# Mutating an antibody against a bacterial extracellular protein

The starting design is an antibody Fv set against an extracellular protein from bacteria, with its heavy CDR-H1 and CDR-H2 gathered around target P53 and R54. Heavy CDR-H3 reaches target M11, P14 and T55, while light Y37 meets target Q57. All structures and binding outcomes here are computer predictions, not measurements.

Target: MDEELAMEEAMNNPLEGKELKGKNTDPRWPAADGWEKRARNINGNEIHYQYNPRTGQIDDVKFKE

Starting design: VH: QVQLVQSGAEVKKPGSSVKVSCKASGGSISKSALSWVRQAPGQGLEWMGWIIPAYGETNYAQKFQGRVIITADESSNTAYMELNSLKSEDTAVYYCAKTGVFVTRSSSRGNPSHFSIWGQGTMVTVSS VL: DIVLTQTPLSLPVSLGDQASISCRSSQSLLDSNGNTYLHWYLQKPGQSPKLLIYKVSNRASGVPDRFSGSGSGTDFTLKISRVEAEDLGVYFCSQTTGPGIWTFGAGTKLELK

The two are predicted to dock like this:
């Protein structure tokens, strides 16, 4: 419930997330292709995701422990 | 929900320049690419380039490198495309366009990085 | 640069016909994650292009099931099982592989005989 609402908010508003510079090391989402690792805390839920501002894509959305 | 409204039609002489504006409402243009795409009469679409306003980052299609300048003004939520050294073959409708923002966490049905938001187009006619 | 070649450039039809439009890429559009960002747009006279099919075969919202897309690698096809008057216009394939560089096919005009 609370986690589902936080996930939905993060996915609907990916530009609100803070870029985690220096943390984007996964070769599946290369920084050279425009991928940015971002985080957002919504109601105590820390959510991380990959965002590509060149294409509008969001991937690898997950709650962080 | 983002809407894009472009400046009006222009008639230009060869050798001159044109600057077309694209004002957004219903959302910021700041942190994602805004593209310019043109279409000559009876012809296909040509992607010209994009800008990511918050980063000042641009990328131009090779065909337009050196002739196109894409800029943005974040305070007015407006992007601009300037095309220099106009020729008759530059006669076209010029569109600003954006990809929609989407999530791909569900299986293979995620957002396809396609242009879902288009301005109304600006006719630029280049004639002597 | 990736080149998309559409055939035919003009496709005269009668209403109710099947129609088939080809898009061929100069190189494979399969990315390292197994995705293929090959899309189809329909542009009606006086309008901006509208998304029809995304990622080869997925219909955009509100697109009738008489439209289908297929293909892989370098060869892609859009099919219309029964052409209606509202389907007339120009169809474009497009691709974006990698860092947000788009290319479009030259278009196929679907028009009445």

Numbering runs sequentially along each chain, without an antibody numbering scheme. Each mutant is built from and compared with the reference, the best design so far.

## 1. What do heavy K31F, heavy N111I and light W102H do?

Heavy K31 rests on target L15, heavy N111 grazes target Q57, and light W102 brushes target R54 and T55. The mutant is predicted to bind worse. It has no reliable placement on the target, so the cause is unclear.

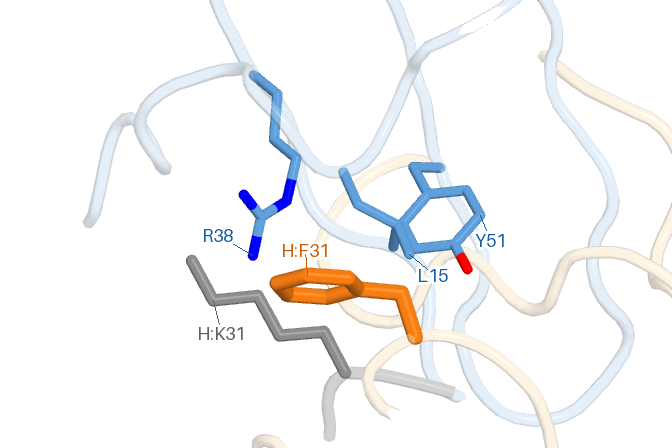
Heavy K31F near target L15, R38 and Y51, with the old side chain gray, the new one orange and the target blue. Only one of the repeated predictions is pictured each time, with dashes for its possible hydrogen bonds; the discussion ignores those that don't recur across predictions.

## 2. How do heavy A33W and V101L fare?

Heavy A33 shares a backbone hydrogen bond with target P53 and lies against R54; heavy V101 contacts target P14 and I58. Predicted affinity falls, and the binding position becomes uncertain. Both replacements are larger and may crowd the interface.

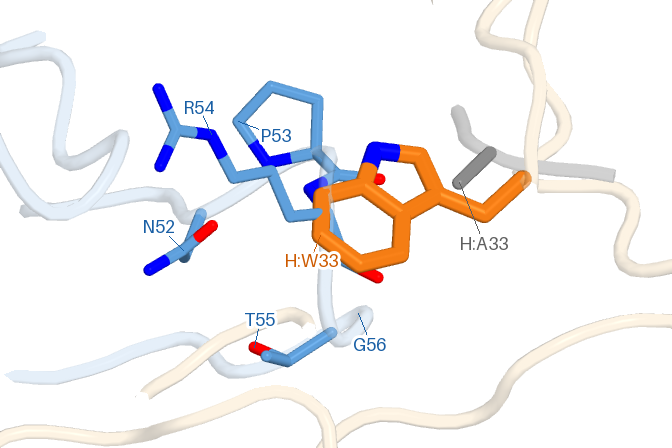
Heavy A33W beside target P53, R54 and T55.

## 3. What about heavy Y55K, heavy E57D and light Y37S?

Heavy Y55 hydrogen-bonds to target E36 and leans on P53, heavy E57 forms a salt bridge with target R54, and light Y37 hydrogen-bonds to target Q57. The combination is predicted to be damaging, and no convincing complex emerges. Disturbing three polar contacts together may be too much.

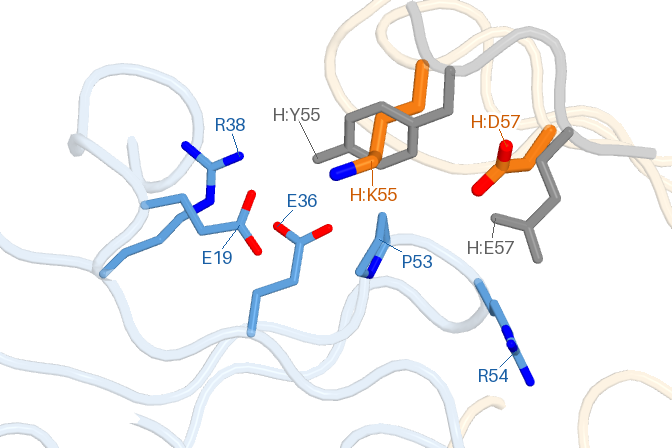
Heavy Y55K and E57D near target E36, P53 and R54.

## 4. What follows from heavy K31R, I52V and R105T?

Heavy K31 contacts target L15, heavy I52 covers target P53 and R54, and heavy R105 skims target M11. This mutant is a poorer predicted binder, with no dependable contacts to inspect. The smaller valine might cover the target less fully.

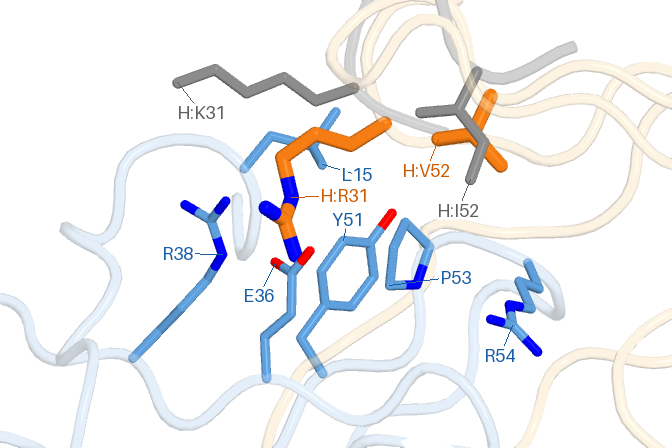
Heavy K31R and I52V near target L15, P53 and R54.

## 5. How do heavy S113T and light Y37K compare?

Heavy S113 sits against target T55 and Q57, and light Y37 both touches and hydrogen-bonds to target Q57. The result is a predicted loss, without a settled binding position. Removing the aromatic ring beside target Q57 is one possible cause.

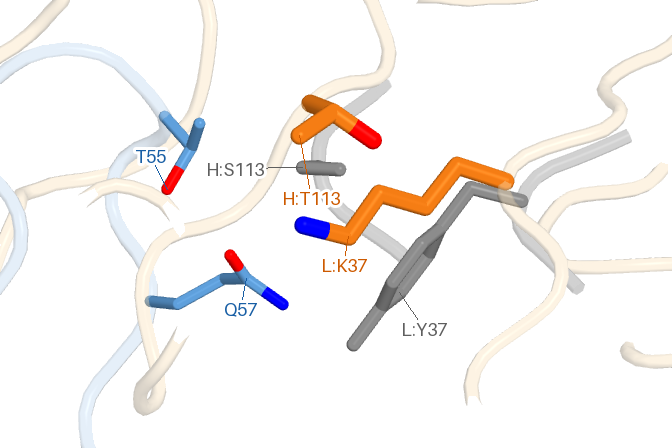
Heavy S113T and light Y37K beside target T55 and Q57.

## 6. What happens with heavy T99N, V103N and S113K?

Heavy T99 hydrogen-bonds to the backbone of target T55, heavy V103 rests on target M11, and heavy S113 contacts target T55 and Q57. Predicted affinity rises, and this mutant becomes the reference.

The antibody shifts. Heavy N103 now lies against target L15 and hydrogen-bonds to E16, while heavy N99 only grazes the target and heavy K113 makes no lasting contact. Heavy V101 gains a backbone hydrogen bond with target G56, and light S32 bonds to the backbone of target R28. These new bonds may outweigh two drawbacks: light Y37 loses its hydrogen bond, and light D31 approaches the like-charged target D33.

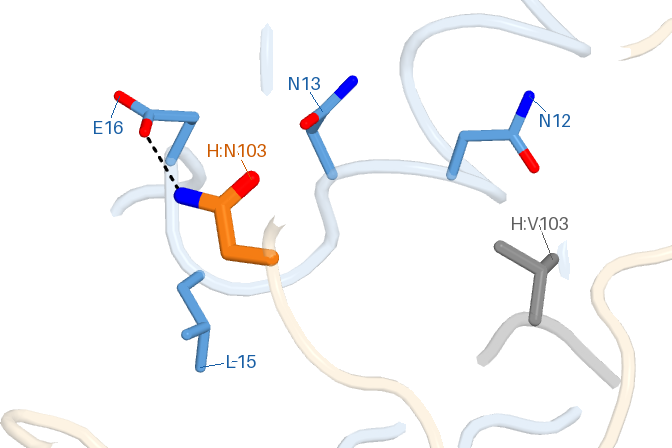
Heavy V103N among target N12, N13, L15 and E16.

## 7. What do heavy Y55L, E57G and T104Y bring?

Heavy Y55 still bonds to target E36, while heavy E57 and T104 only brush target R54 and N13, respectively. The mutant is predicted to bind far worse and cannot be placed reliably. Leucine offers target E36 no polar partner, which may contribute.

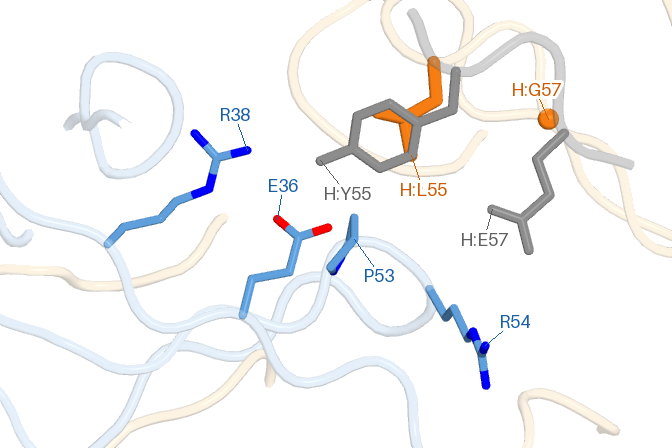
Heavy Y55L and E57G near target E36, P53 and R54.

## 8. How about heavy A33R, heavy S108V and light P99E?

Heavy A33 nestles against target P53 and R54, heavy S108 has a backbone hydrogen bond to target N12, and light P99 skims target R54. A large predicted loss follows, with the complex unresolved. Arginine, like tryptophan earlier, may be too bulky for heavy position 33.

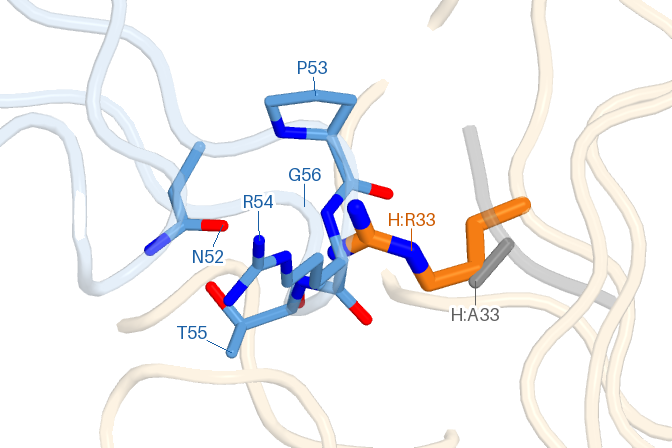
Heavy A33R beside target P53, R54 and T55.

## 9. Where do heavy N103K, S107N and R109H lead?

Heavy N103 contacts target L15 and E16, heavy S107 has no consistent partner, and heavy R109 grazes target L5 and E8. Predicted affinity falls sharply, and no trustworthy arrangement appears. Lysine could complement target E16 in charge, but may be too long to replace asparagine's hydrogen bond.

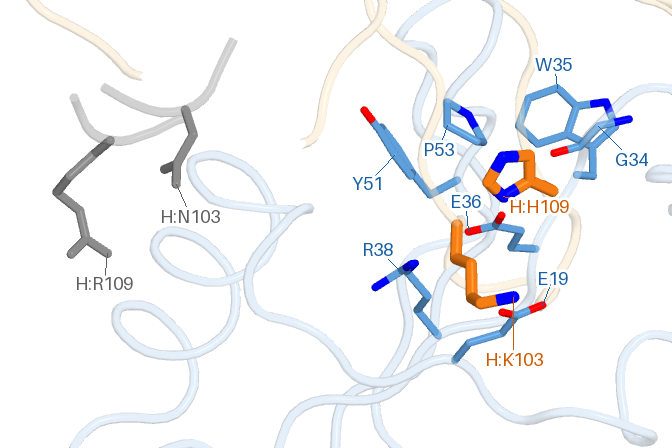
Heavy N103K and R109H, with target residues including E19, E36 and R38.

## 10. What comes of light T96N and W102Y?

Light T96 rests on target T55, and light W102 now has no persistent contact. The pair is predicted to be advantageous and is carried forward.

Light N96 keeps the contact with target T55. Light Y102 hydrogen-bonds to the backbone of target R54, and light P99 gains a backbone hydrogen bond to that residue too. Heavy N103 eases off target L15, while heavy K31 no longer sits near the like-charged target R38. Tyrosine's hydroxyl plausibly helps secure the target loop, although neither mutation is tested alone.

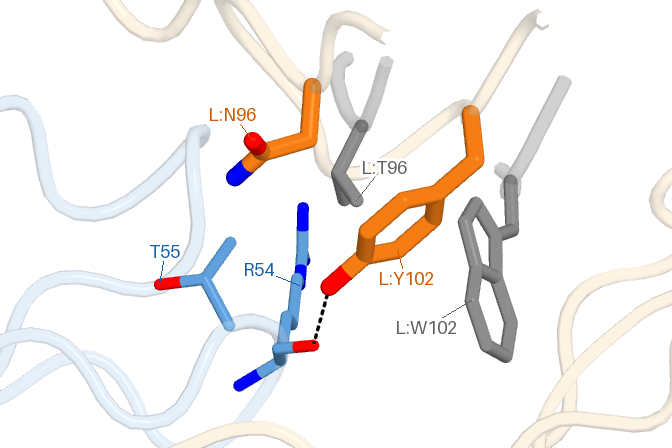
Light T96N and W102Y beside target R54 and T55.

## 11. What is the effect of light S32D and P99Q?

Light S32 lies against target R28 and bonds to its backbone; light P99 bonds through its own backbone to target R54. The mutant is a much poorer predicted binder, and its placement is uncertain. Aspartate may add repulsion near target D33, and losing proline may loosen CDR-L3.

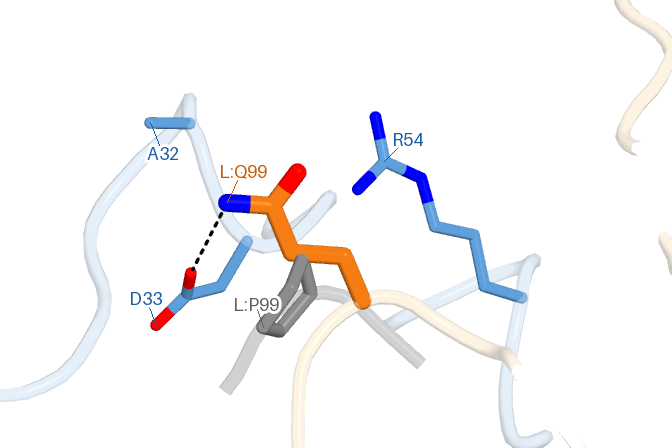
Light P99Q near target A32, D33 and R54.

## 12. What changes with heavy G100D, heavy G110N and light Y37W?

Heavy G100 brushes target T55 and G56, heavy G110 skims target M11, and light Y37 leans on target Q57. These mutations are predicted to be severely damaging.

The antibody moves: heavy D100 scarcely reaches target G56, heavy N110 finds no stable partner, and light W37 stays on target Q57. Light N33 bonds to the backbone of target R28 as light S32 lets go, and heavy K31 leaves target L15. The glycines may permit a loop shape that other residues resist.

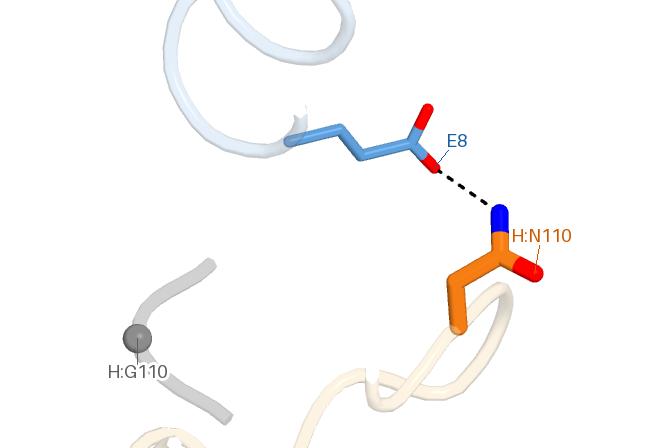
Heavy G110N near target E8.

## 13. How do heavy I52T, light K55Y and light N96T perform?

Heavy I52 covers target P53 and R54, light K55 grazes target Q57, and light N96 contacts target T55. Predicted affinity drops steeply, leaving no credible model of the complex. Threonine, like valine earlier, may give too little nonpolar cover at heavy position 52.

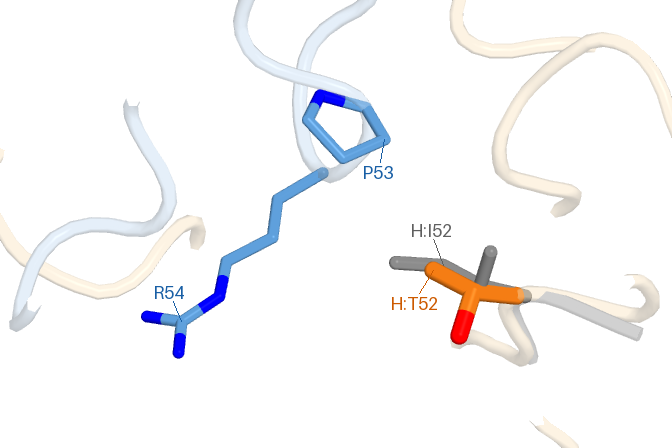
Heavy I52T beside target P53 and R54.

## 14. What do heavy S32L, heavy T104H and light S32W yield?

Heavy S32 brushes target Y51 and P53, heavy T104 skims target E8, and light S32 bonds to the backbone of target R28. This is a large predicted loss, with no clear binding position. All three side chains grow, and light position 32 again loses its hydroxyl, so crowding or a missing bond could be responsible.

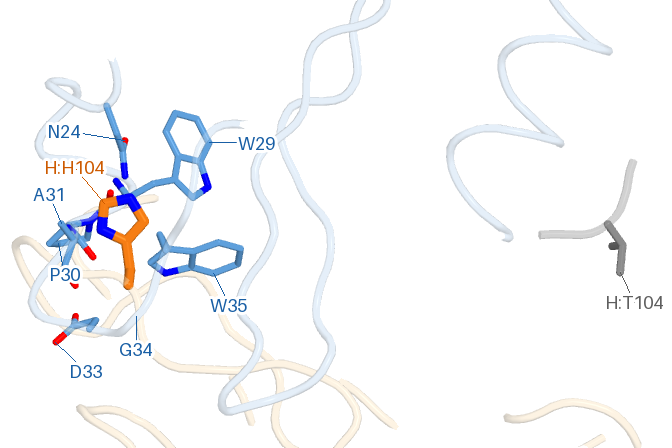
Heavy T104H, with target residues including W29, P30 and W35.

## 15. What results from heavy Y55K, R109Y and F115Q?

Heavy Y55 bonds to target E36 and touches P53, heavy R109 now forms a salt bridge with target E4, and heavy F115 has no regular contact. The mutant is predicted to bind better and becomes the reference.

Heavy K55 forms a salt bridge with target E36, heavy Y109 settles on target L5, and heavy Q115 remains without a partner. Heavy V101 adds a backbone hydrogen bond to target Y51. Opposite charges and a ring against leucine both plausibly help. Heavy Y55K also appears in mutant 3, a predicted loss, so its value may depend on the surrounding residues.

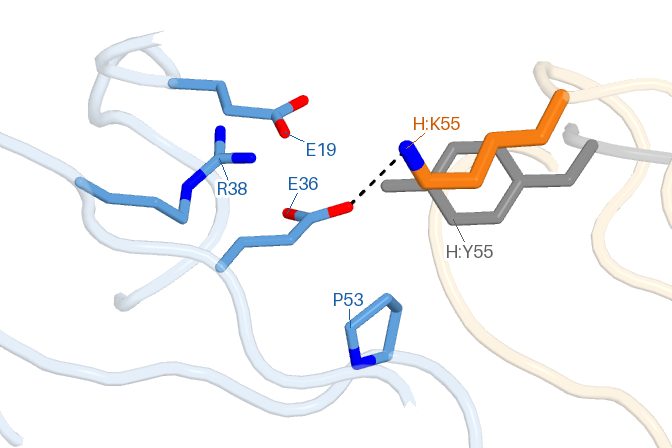
Heavy Y55K near target E19, E36, R38 and P53.

## What does this target want from a binder?

Mutant 15 is the overall best, combining heavy Y55K, T99N, V103N, R109Y, S113K and F115Q with light T96N and W102Y. It is predicted to bind far better than the start, though its modelled interface is only moderately certain.

Final design: VH: QVQLVQSGAEVKKPGSSVKVSCKASGGSISKSALSWVRQAPGQGLEWMGWIIPAKGETNYAQKFQGRVIITADESSNTAYMELNSLKSEDTAVYYCAKNGVFNTRSSSYGNPKHQSIWGQGTMVTVSS VL: DIVLTQTPLSLPVSLGDQASISCRSSQSLLDSNGNTYLHWYLQKPGQSPKLLIYKVSNRASGVPDRFSGSGSGTDFTLKISRVEAEDLGVYFCSQNTGPGIYTFGAGTKLELK

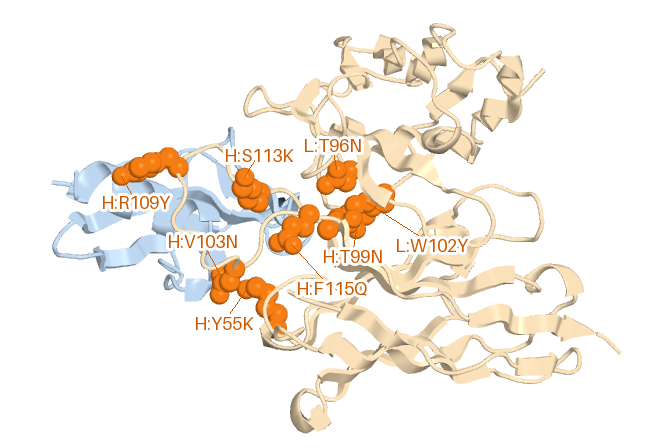
The final complex, with the target pale blue, the antibody pale orange and mutated side chains as orange spheres.

The predictions favor enclosing the target's P53–T55 loop with small heavy A33, nonpolar heavy W50 and I52, and hydrogen bonds from light P99 and Y102. They favor opposite charges nearby: heavy K55 for target E36 and heavy E57 for target R54. In CDR-H3, they favor compact heavy V101 on target P14, polar heavy N103 at target E16 and aromatic heavy Y109 on target L5. In CDR-L1, light S32 and N33 supply hydrogen bonds to the backbone of target R28, and light Y37 covers target Q57.

The predictions argue against enlarging heavy A33, shrinking heavy I52, and replacing light S32 or the glycines at heavy 100 and 110. Because every mutant combines mutations, each single-position preference remains an inference.